Biochemist: We have an 88-residue minibinder against a bacterial redoxin domain-containing protein.

The target is: MKIKNQKSNYKDQSANLIQIVEPNEVTRRMSAGETFVVNIVAAWCPDCTVRQKQHIERFAQEIKLHGLDVLQVNVQQQRGEFISLEHENMTNQFGGHGYPRTVLIKHGKVADQDNVEIVTENALLALANKFIRITAES

The starting design is: NQQKIREYYERGLEAAEKAFDLMKKQGENEEPYAYLFEQLQQDIGDPEKSEQRIKQLEKLLKKMKNPEAKKYFKQFLKEFRKLIKLLQ

Co-folded model of the target and the binder:
């Protein structure tokens, strides 16, 4: 029996703020008409694995205070190699290459996807406020 | 133990970020280090795999050109070795 990825992200495993998922969970929530945030990352990308990781928990706290979940999907273990066709299709659906990419889903549809390399504390807090504002609009 | 685990993890991440920023300023390719850094975090609860990841990072560290970045990377490894010991 193989060890699952959820055990390998020690800090993220201790927090209920960021859910590490596979593409089928994103699809399920979109089909259910849910509103949530999805963060698309690549395991080889220092902006994802080092820089954003320092600040993403605070971003997720702000999002959660407004009743929304933050999901994260790793789509490439090695540069240019998607984990599966499903990972590739989801990445392309959300705007394509560029990691990390932070996407707002509203009522099951992409509402804001052009947030690439948002990695600093201040930029992530501004992004959280933007997503909260979009969600509150009718 | 949970507070010490958190402290070592956070000190390690802080040191790693400084090392990566210095590598970026010098134009050094960060990606092999970032990949192994992520793999180490994924394997942190497995003593055999985490030791393998640390040895891979130490081998890469020999190639690191910036001596200040190398210092911070060594500090990160030291903090994560303490973390790994506490997880066992």
């Amino acid at each position: 029996m193989k060890i699952k990825n959820q055990k390998s992200n020690y800090k993220d495993q201790s927090a209920n703020l960021i859910q590490i998922v596979e593409p089928n969970e994103v699809t399920r929530r979109m089909s259910a008409g849910e509103t949530f945030v999805v963060n698309i990352v690549a395991a080889w990308c220092p902006d994802c694995t080092v820089r954003q990781k320092q600040h993403i928990e605070r971003f997720a706290q702000e999002i959660k205070l407004h009743g929304l979940d933050v999901l994260q999907v790793n789509v490439q273990q090695q540069r240019g190699e998607f984990i599966s066709l499903e990972h590739e299709n989801m990445t392309n659906q959300f705007g394509g290459h560029g990691y990390p990419r932070t996407v707002l889903i509203k009522h099951g549809k992409v509402a804001d996807q052009d947030n690439v390399e948002i990695v600093t504390e201040n930029a992530l807090l501004a992004l959280a406020n933007k997503f909260i504002r979009i969600t509150a609009e009718s | 133990n949970q507070q010490k685990i958190r402290e070592y993890y956070e000190r390690g991440l802080e040191a790693a970020e400084k090392a990566f920023d210095l590598m970026k300023k010098q134009g050094e390719n960060e990606e092999p280090y970032a990949y192994l850094f992520e793999q180490l975090q994924q394997d942190i609860g497995d003593p055999e795999k985490s030791e393998q990841r640390i040895k891979q990072l130490e081998k890469l560290l020999k190639k690191m050109k910036n001596p200040e970045a190398k210092k911070y990377f060594k500090q990160f490894l030291k903090e994560f070795r303490k973390l790994i010991k506490l997880l066992q």

How does it sit?

Structural biologist: Mainly on its first two helices. Binder F20 and F37 cover target V50, binder A34 rests against target P46, and binder I5, I44 and L87 gather around target Y10. Binder D21 and E30 form salt bridges with target R51, E31 with target R79, and E38 with target K53. Every structure and binding outcome here is computed, with nothing measured.

Biochemist: What does Q to R at position 42 do?

Structural biologist: It is predicted to destabilize the complex severely. Binder Q42, on helix 2, only grazes target K7, and the arginine variant has no reliable placement. So faint a contact doesn't explain the loss.

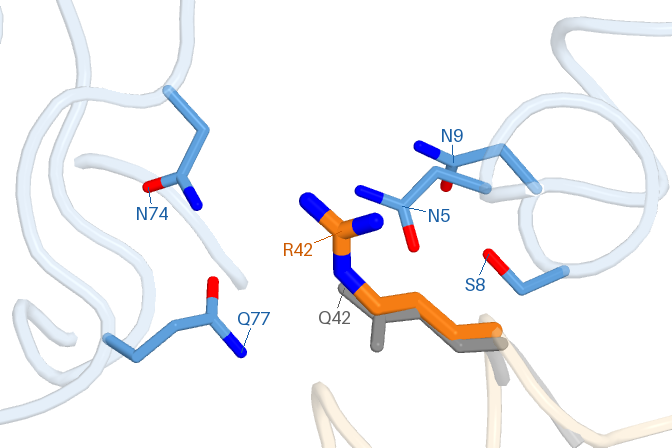
Q to R at position 42, overlaid on the starting pose near target S8, N9 and Q77, with the old side chain gray, the new one orange and target residues blue. Throughout, dashed lines are the polar contacts of just the one model drawn; the text goes by what most predictions agree on, which may be fewer bonds.

Biochemist: And Q to M at position 2?

Structural biologist: That comes out far behind the start in the prediction. Binder Q2, on helix 1, has no consistent target partner, and with methionine the binding arrangement is uncertain. The contacts offer no reason.

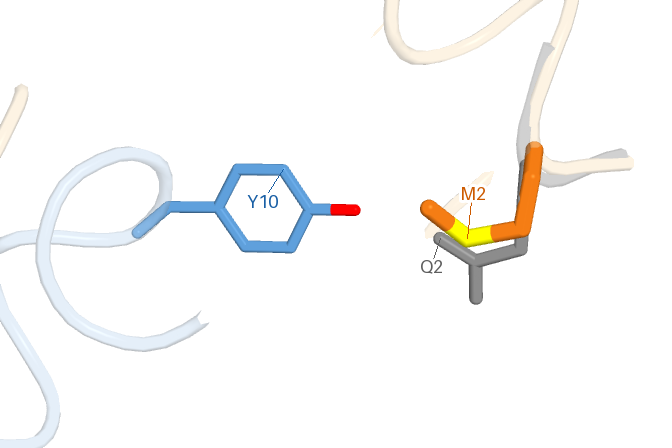
Q to M at position 2, overlaid on the starting pose near target Y10.

Biochemist: What about Q to G at position 42?

Structural biologist: Predicted affinity decreases sharply, so the start remains the current lead. Glutamine's brush with target K7 gives way to a complex that can't be modelled with confidence. Glycine may loosen the helix, but that wouldn't account for arginine, so the cause stays open.

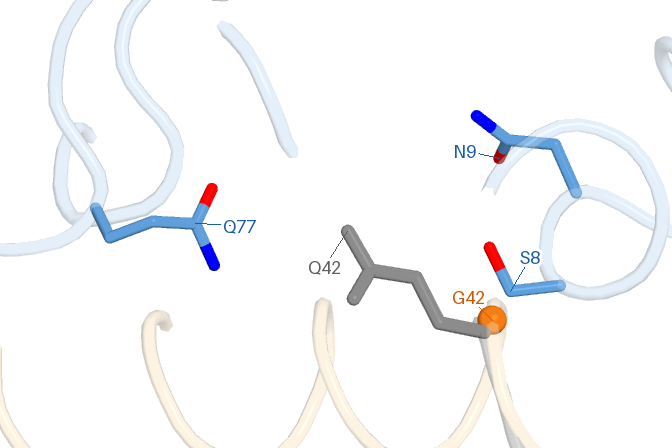
Q to G at position 42, overlaid on the starting pose near target S8, N9 and Q77.

Biochemist: How does E to Y at position 38 fare?

Structural biologist: It outperforms the start in silico and becomes the current lead. The helix 2 glutamate touches target T49 and pairs with target K53; tyrosine gives up the salt bridge and lies against target A43 and T49. The ring plausibly covers this patch better. The binder also shifts, and its K24 no longer sits close to target R51, which may ease repulsion.

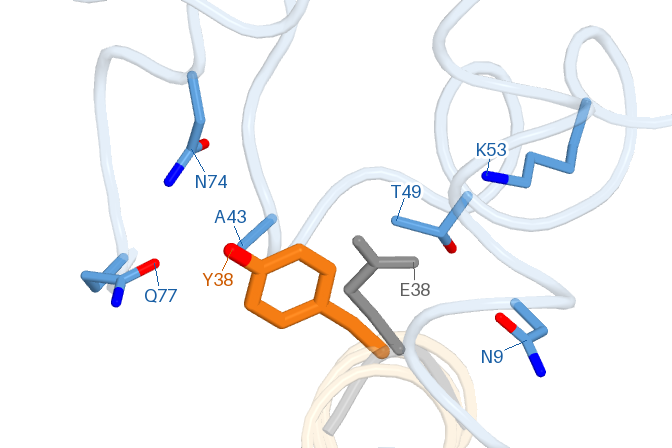
E to Y at position 38, with target A43, T49 and K53.

Biochemist: What happens with G to N at position 45?

Structural biologist: Predicted binding is improved, and N45 joins Y38 in the current lead. The loop glycine hardly reaches target K7, whereas asparagine meets target N9 and Y10 and hydrogen-bonds to the latter's backbone. Its amide seems to give the loop a foothold.

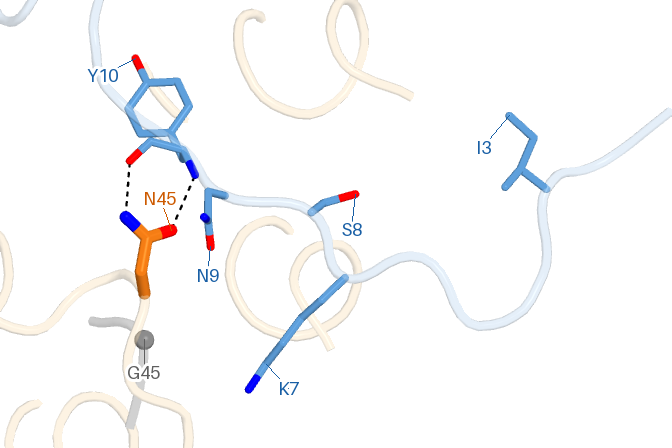
G to N at position 45, with target K7, N9 and Y10.

Biochemist: And E to I at position 30?

Structural biologist: This variant underperforms the current lead badly in silico. Binder E30, on helix 2, leans on target P46 and pairs with target R51; with isoleucine, no dependable pose emerges. A hydrocarbon cannot form that salt bridge, which probably contributes.

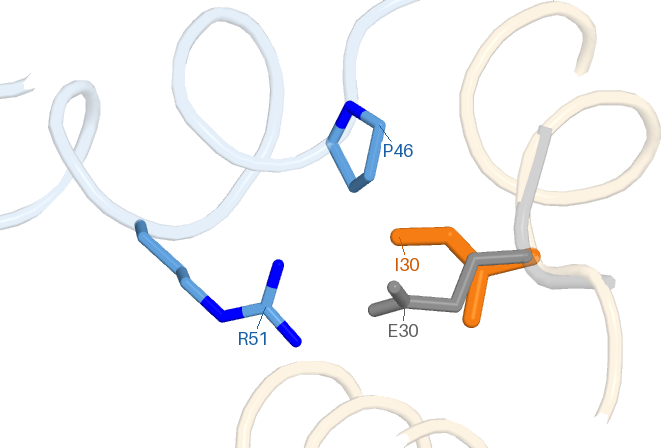
E to I at position 30, overlaid on the earlier pose near target P46 and R51.

Biochemist: What about F to I at position 37?

Structural biologist: The substitution is predicted to stabilize the complex and is carried forward. Both side chains contact target V50 from helix 2, but the surroundings change: binder Y9 now reaches target K53, binder A16 target V50, and binder E31 target P46. A backbone hydrogen bond between binder F20 and target R51 is lost. The smaller hydrophobic residue may let both helices settle closer to the target.

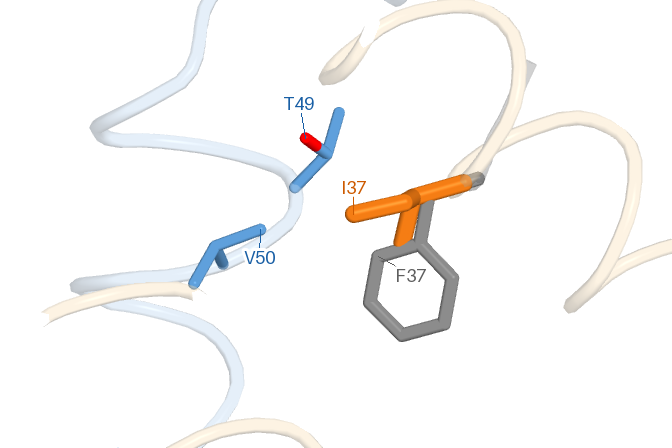
F to I at position 37, with target T49 and V50.

Biochemist: What does Q to E at position 2 do?

Structural biologist: Predicted binding is essentially unchanged, so glutamine stays. In the current lead it rests on target N9, while glutamate touches and hydrogen-bonds to target Q13. Binder E31 also leaves target P46. It looks like an even trade.

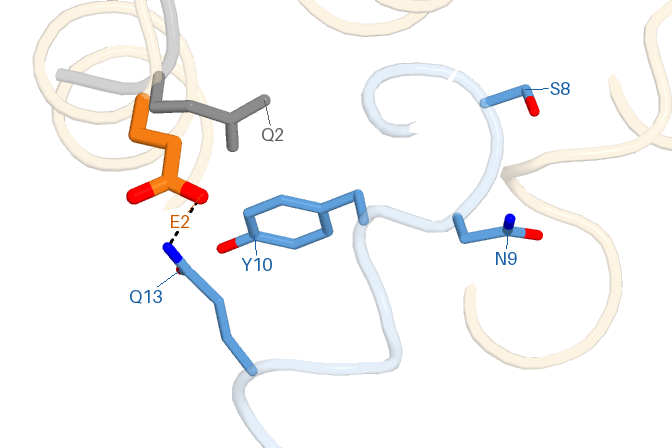
Q to E at position 2, with target N9 and Q13.

Biochemist: And Q to E at position 41?

Structural biologist: It comes out about level in the prediction and isn't kept. Binder Q41, on helix 2, hydrogen-bonds to the backbone of target T49; glutamate lies against target K53 instead. Proximity to that positive charge may offset the lost bond, although no salt bridge appears.

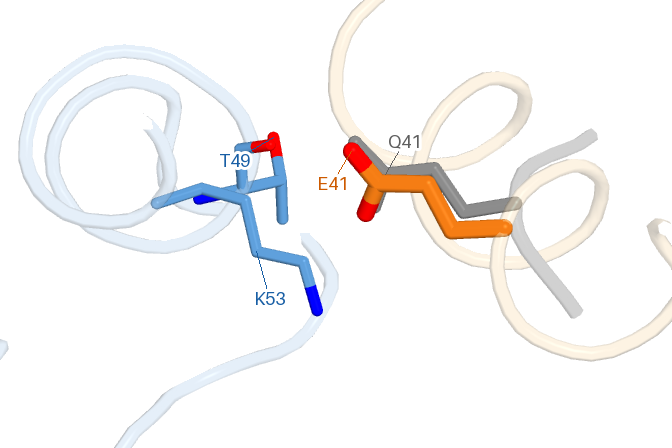
Q to E at position 41, with target T49 and K53.

Biochemist: How about A to D at position 34?

Structural biologist: Predicted binding is greatly reduced. Binder A34, on helix 2, nestles against target P46 and has a backbone hydrogen bond with target T49. The aspartate variant finds no convincing fit, perhaps because this close approach leaves no room for a larger, charged group.

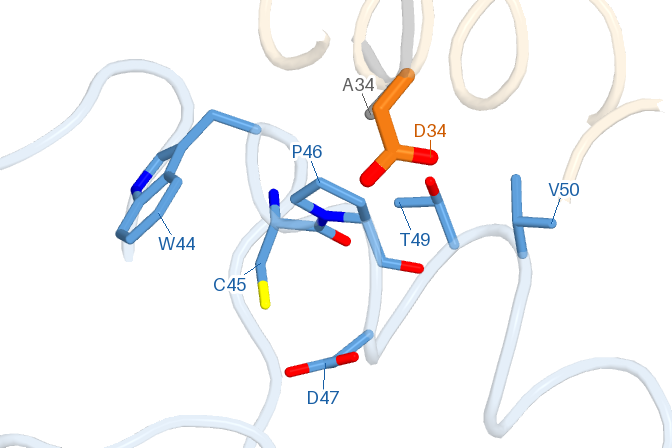
A to D at position 34, overlaid on the earlier pose near target P46, D47 and T49.

Biochemist: What comes of I to N at position 37?

Structural biologist: A large decrease in predicted affinity. Isoleucine sits against target V50, whereas asparagine only skims target T49 and V50. Binder E31 loses target P46, and binder A34 its hydrogen bond; new contacts from binder R6 to target Q13 and binder N45 to target Y10 don't compensate. Since phenylalanine and isoleucine both engage the valine, this spot appears to need a nonpolar side chain.

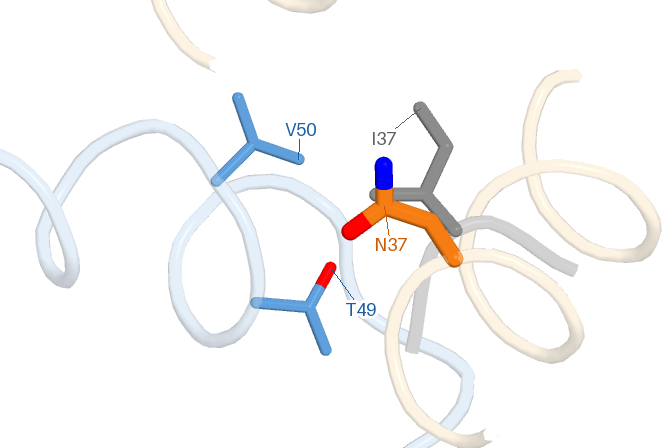
I to N at position 37, with target T49 and V50.

Biochemist: And Y to T at position 38?

Structural biologist: That underperforms the current lead in silico. Tyrosine spans target A43 and T49, while threonine keeps only A43, adding a hydrogen bond to its backbone. Binder A34 also loses its bond to target T49, though binder R6 and N45 gain contacts. As with glutamate, the ring's broader coverage may be what is missing.

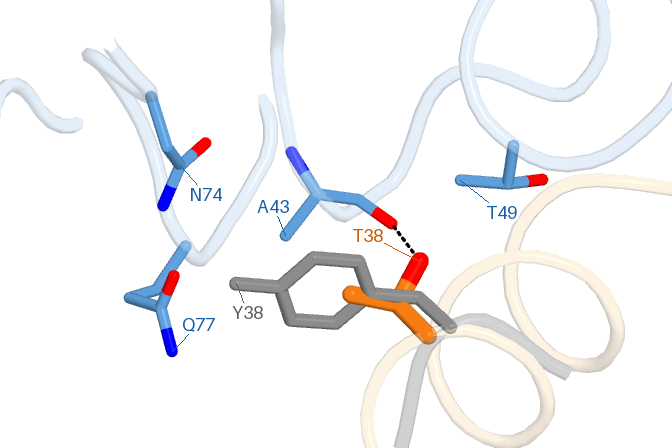
Y to T at position 38, with target A43 and T49.

Biochemist: What about A to M at position 34?

Structural biologist: It is predicted to destabilize the complex strongly. Alanine fits against target P46 and T49, but with methionine the binder cannot be placed reliably. Both a charged and a hydrophobic replacement fare poorly, which suggests that size is the constraint.

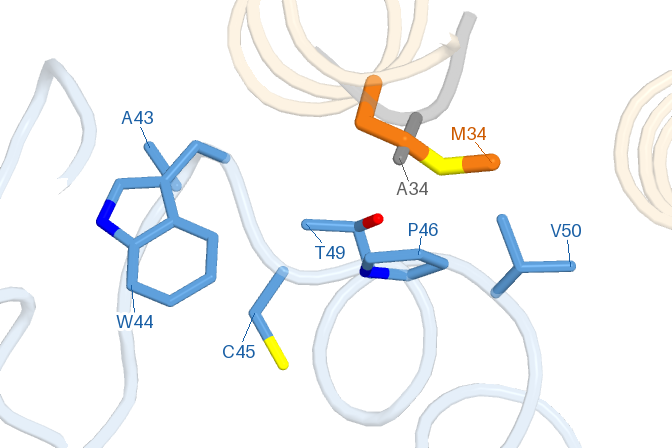
A to M at position 34, overlaid on the earlier pose near target W44, P46 and T49.

Biochemist: How does E to T at position 30 compare?

Structural biologist: It comes out behind the current lead in the prediction. Threonine loses the salt bridge to target R51 and scarcely reaches target P46. Binder E17 now pairs with that arginine, but binder K24 brings a like charge near it. Together with isoleucine, this points to a need for glutamate's charge and reach.

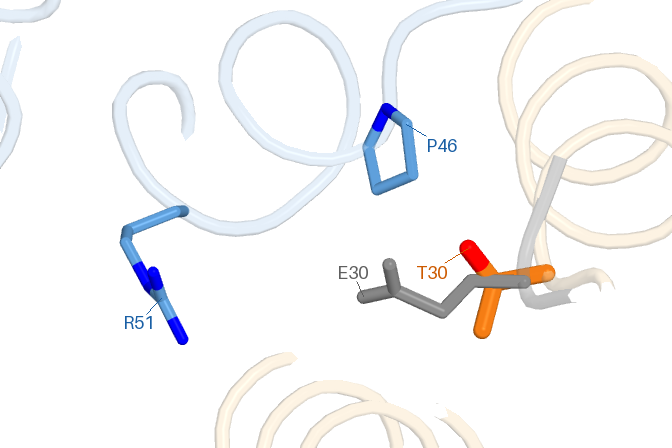
E to T at position 30, with target P46 and R51.

Biochemist: And E to V at position 31?

Structural biologist: Predicted affinity decreases steeply. The helix 2 glutamate lies along target W44 and P46 and pairs with target R79; valine retains only W44. Binder A16 also leaves target V50, while binder E17 gains a salt bridge to target R51. Losing the R79 pairing is a likely cause, along with looser packing.

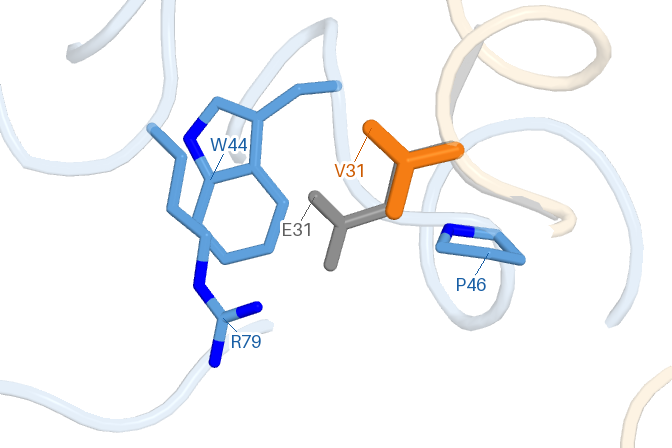
E to V at position 31, with target W44, P46 and R79.

Biochemist: What does D to Y at position 21 do?

Structural biologist: Predicted binding is reduced, so aspartate stays. From helix 1 it pairs with target R51, whereas tyrosine finds no lasting partner. Binder E30 loses its bridge to that arginine too. Binder E17 picks one up, and binder Y38 and Q41 gain contacts, but these apparently cannot replace the original acidic pair.

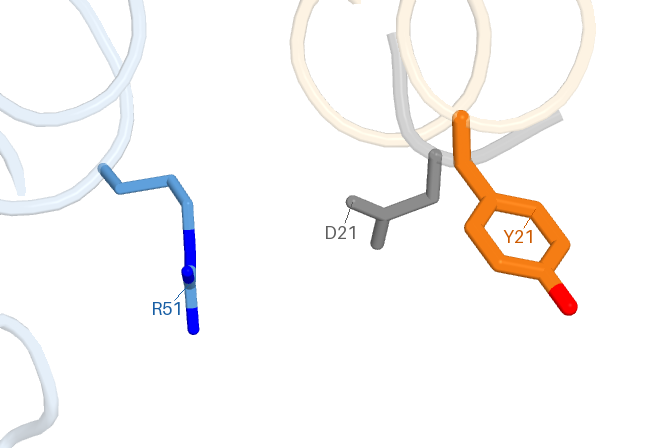
D to Y at position 21, with target R51.

Biochemist: Which design is best overall?

Structural biologist: The one combining E to Y at position 38, G to N at position 45 and F to I at position 37. It comes out far ahead of the start in the prediction, with a confidently modelled interface.

Its sequence is: NQQKIREYYERGLEAAEKAFDLMKKQGENEEPYAYLIYQLQQDINDPEKSEQRIKQLEKLLKKMKNPEAKKYFKQFLKEFRKLIKLLQ

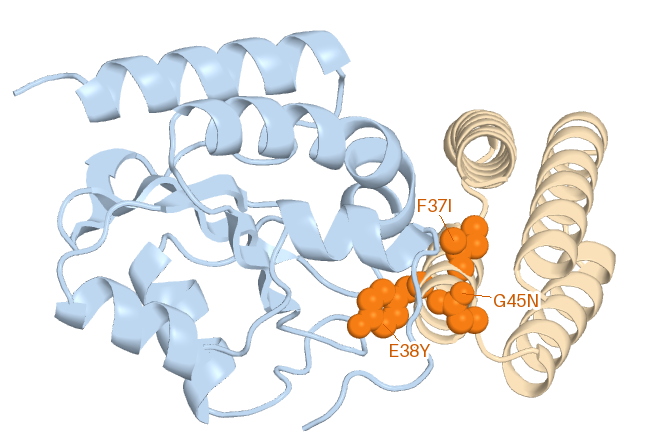
The final complex, with the target pale blue, the binder pale orange and the substituted side chains I37, Y38 and N45 as orange spheres.

Biochemist: So what does this target want from a binder?

Structural biologist: The predictions favor a close nonpolar fit flanked by acids. On the binder, that means a tiny residue at 34 against target P46, a compact hydrophobic one at 37 joining A16 and F20 on target V50, and an aromatic ring at 38 over target A43 and T49. They favor acids at 21 and 30 for target R51 and at 31 for target R79, plus an amide at 45, which in the final design hydrogen-bonds to target N9.

Glutamate at binder position 2 or 41 makes little difference. The predictions disfavor enlarging 34, making 37 polar, shrinking 38 or removing the acids that meet the arginines. They also disfavor methionine at 2 and arginine or glycine at 42, so a residue with little target contact is not necessarily free to change.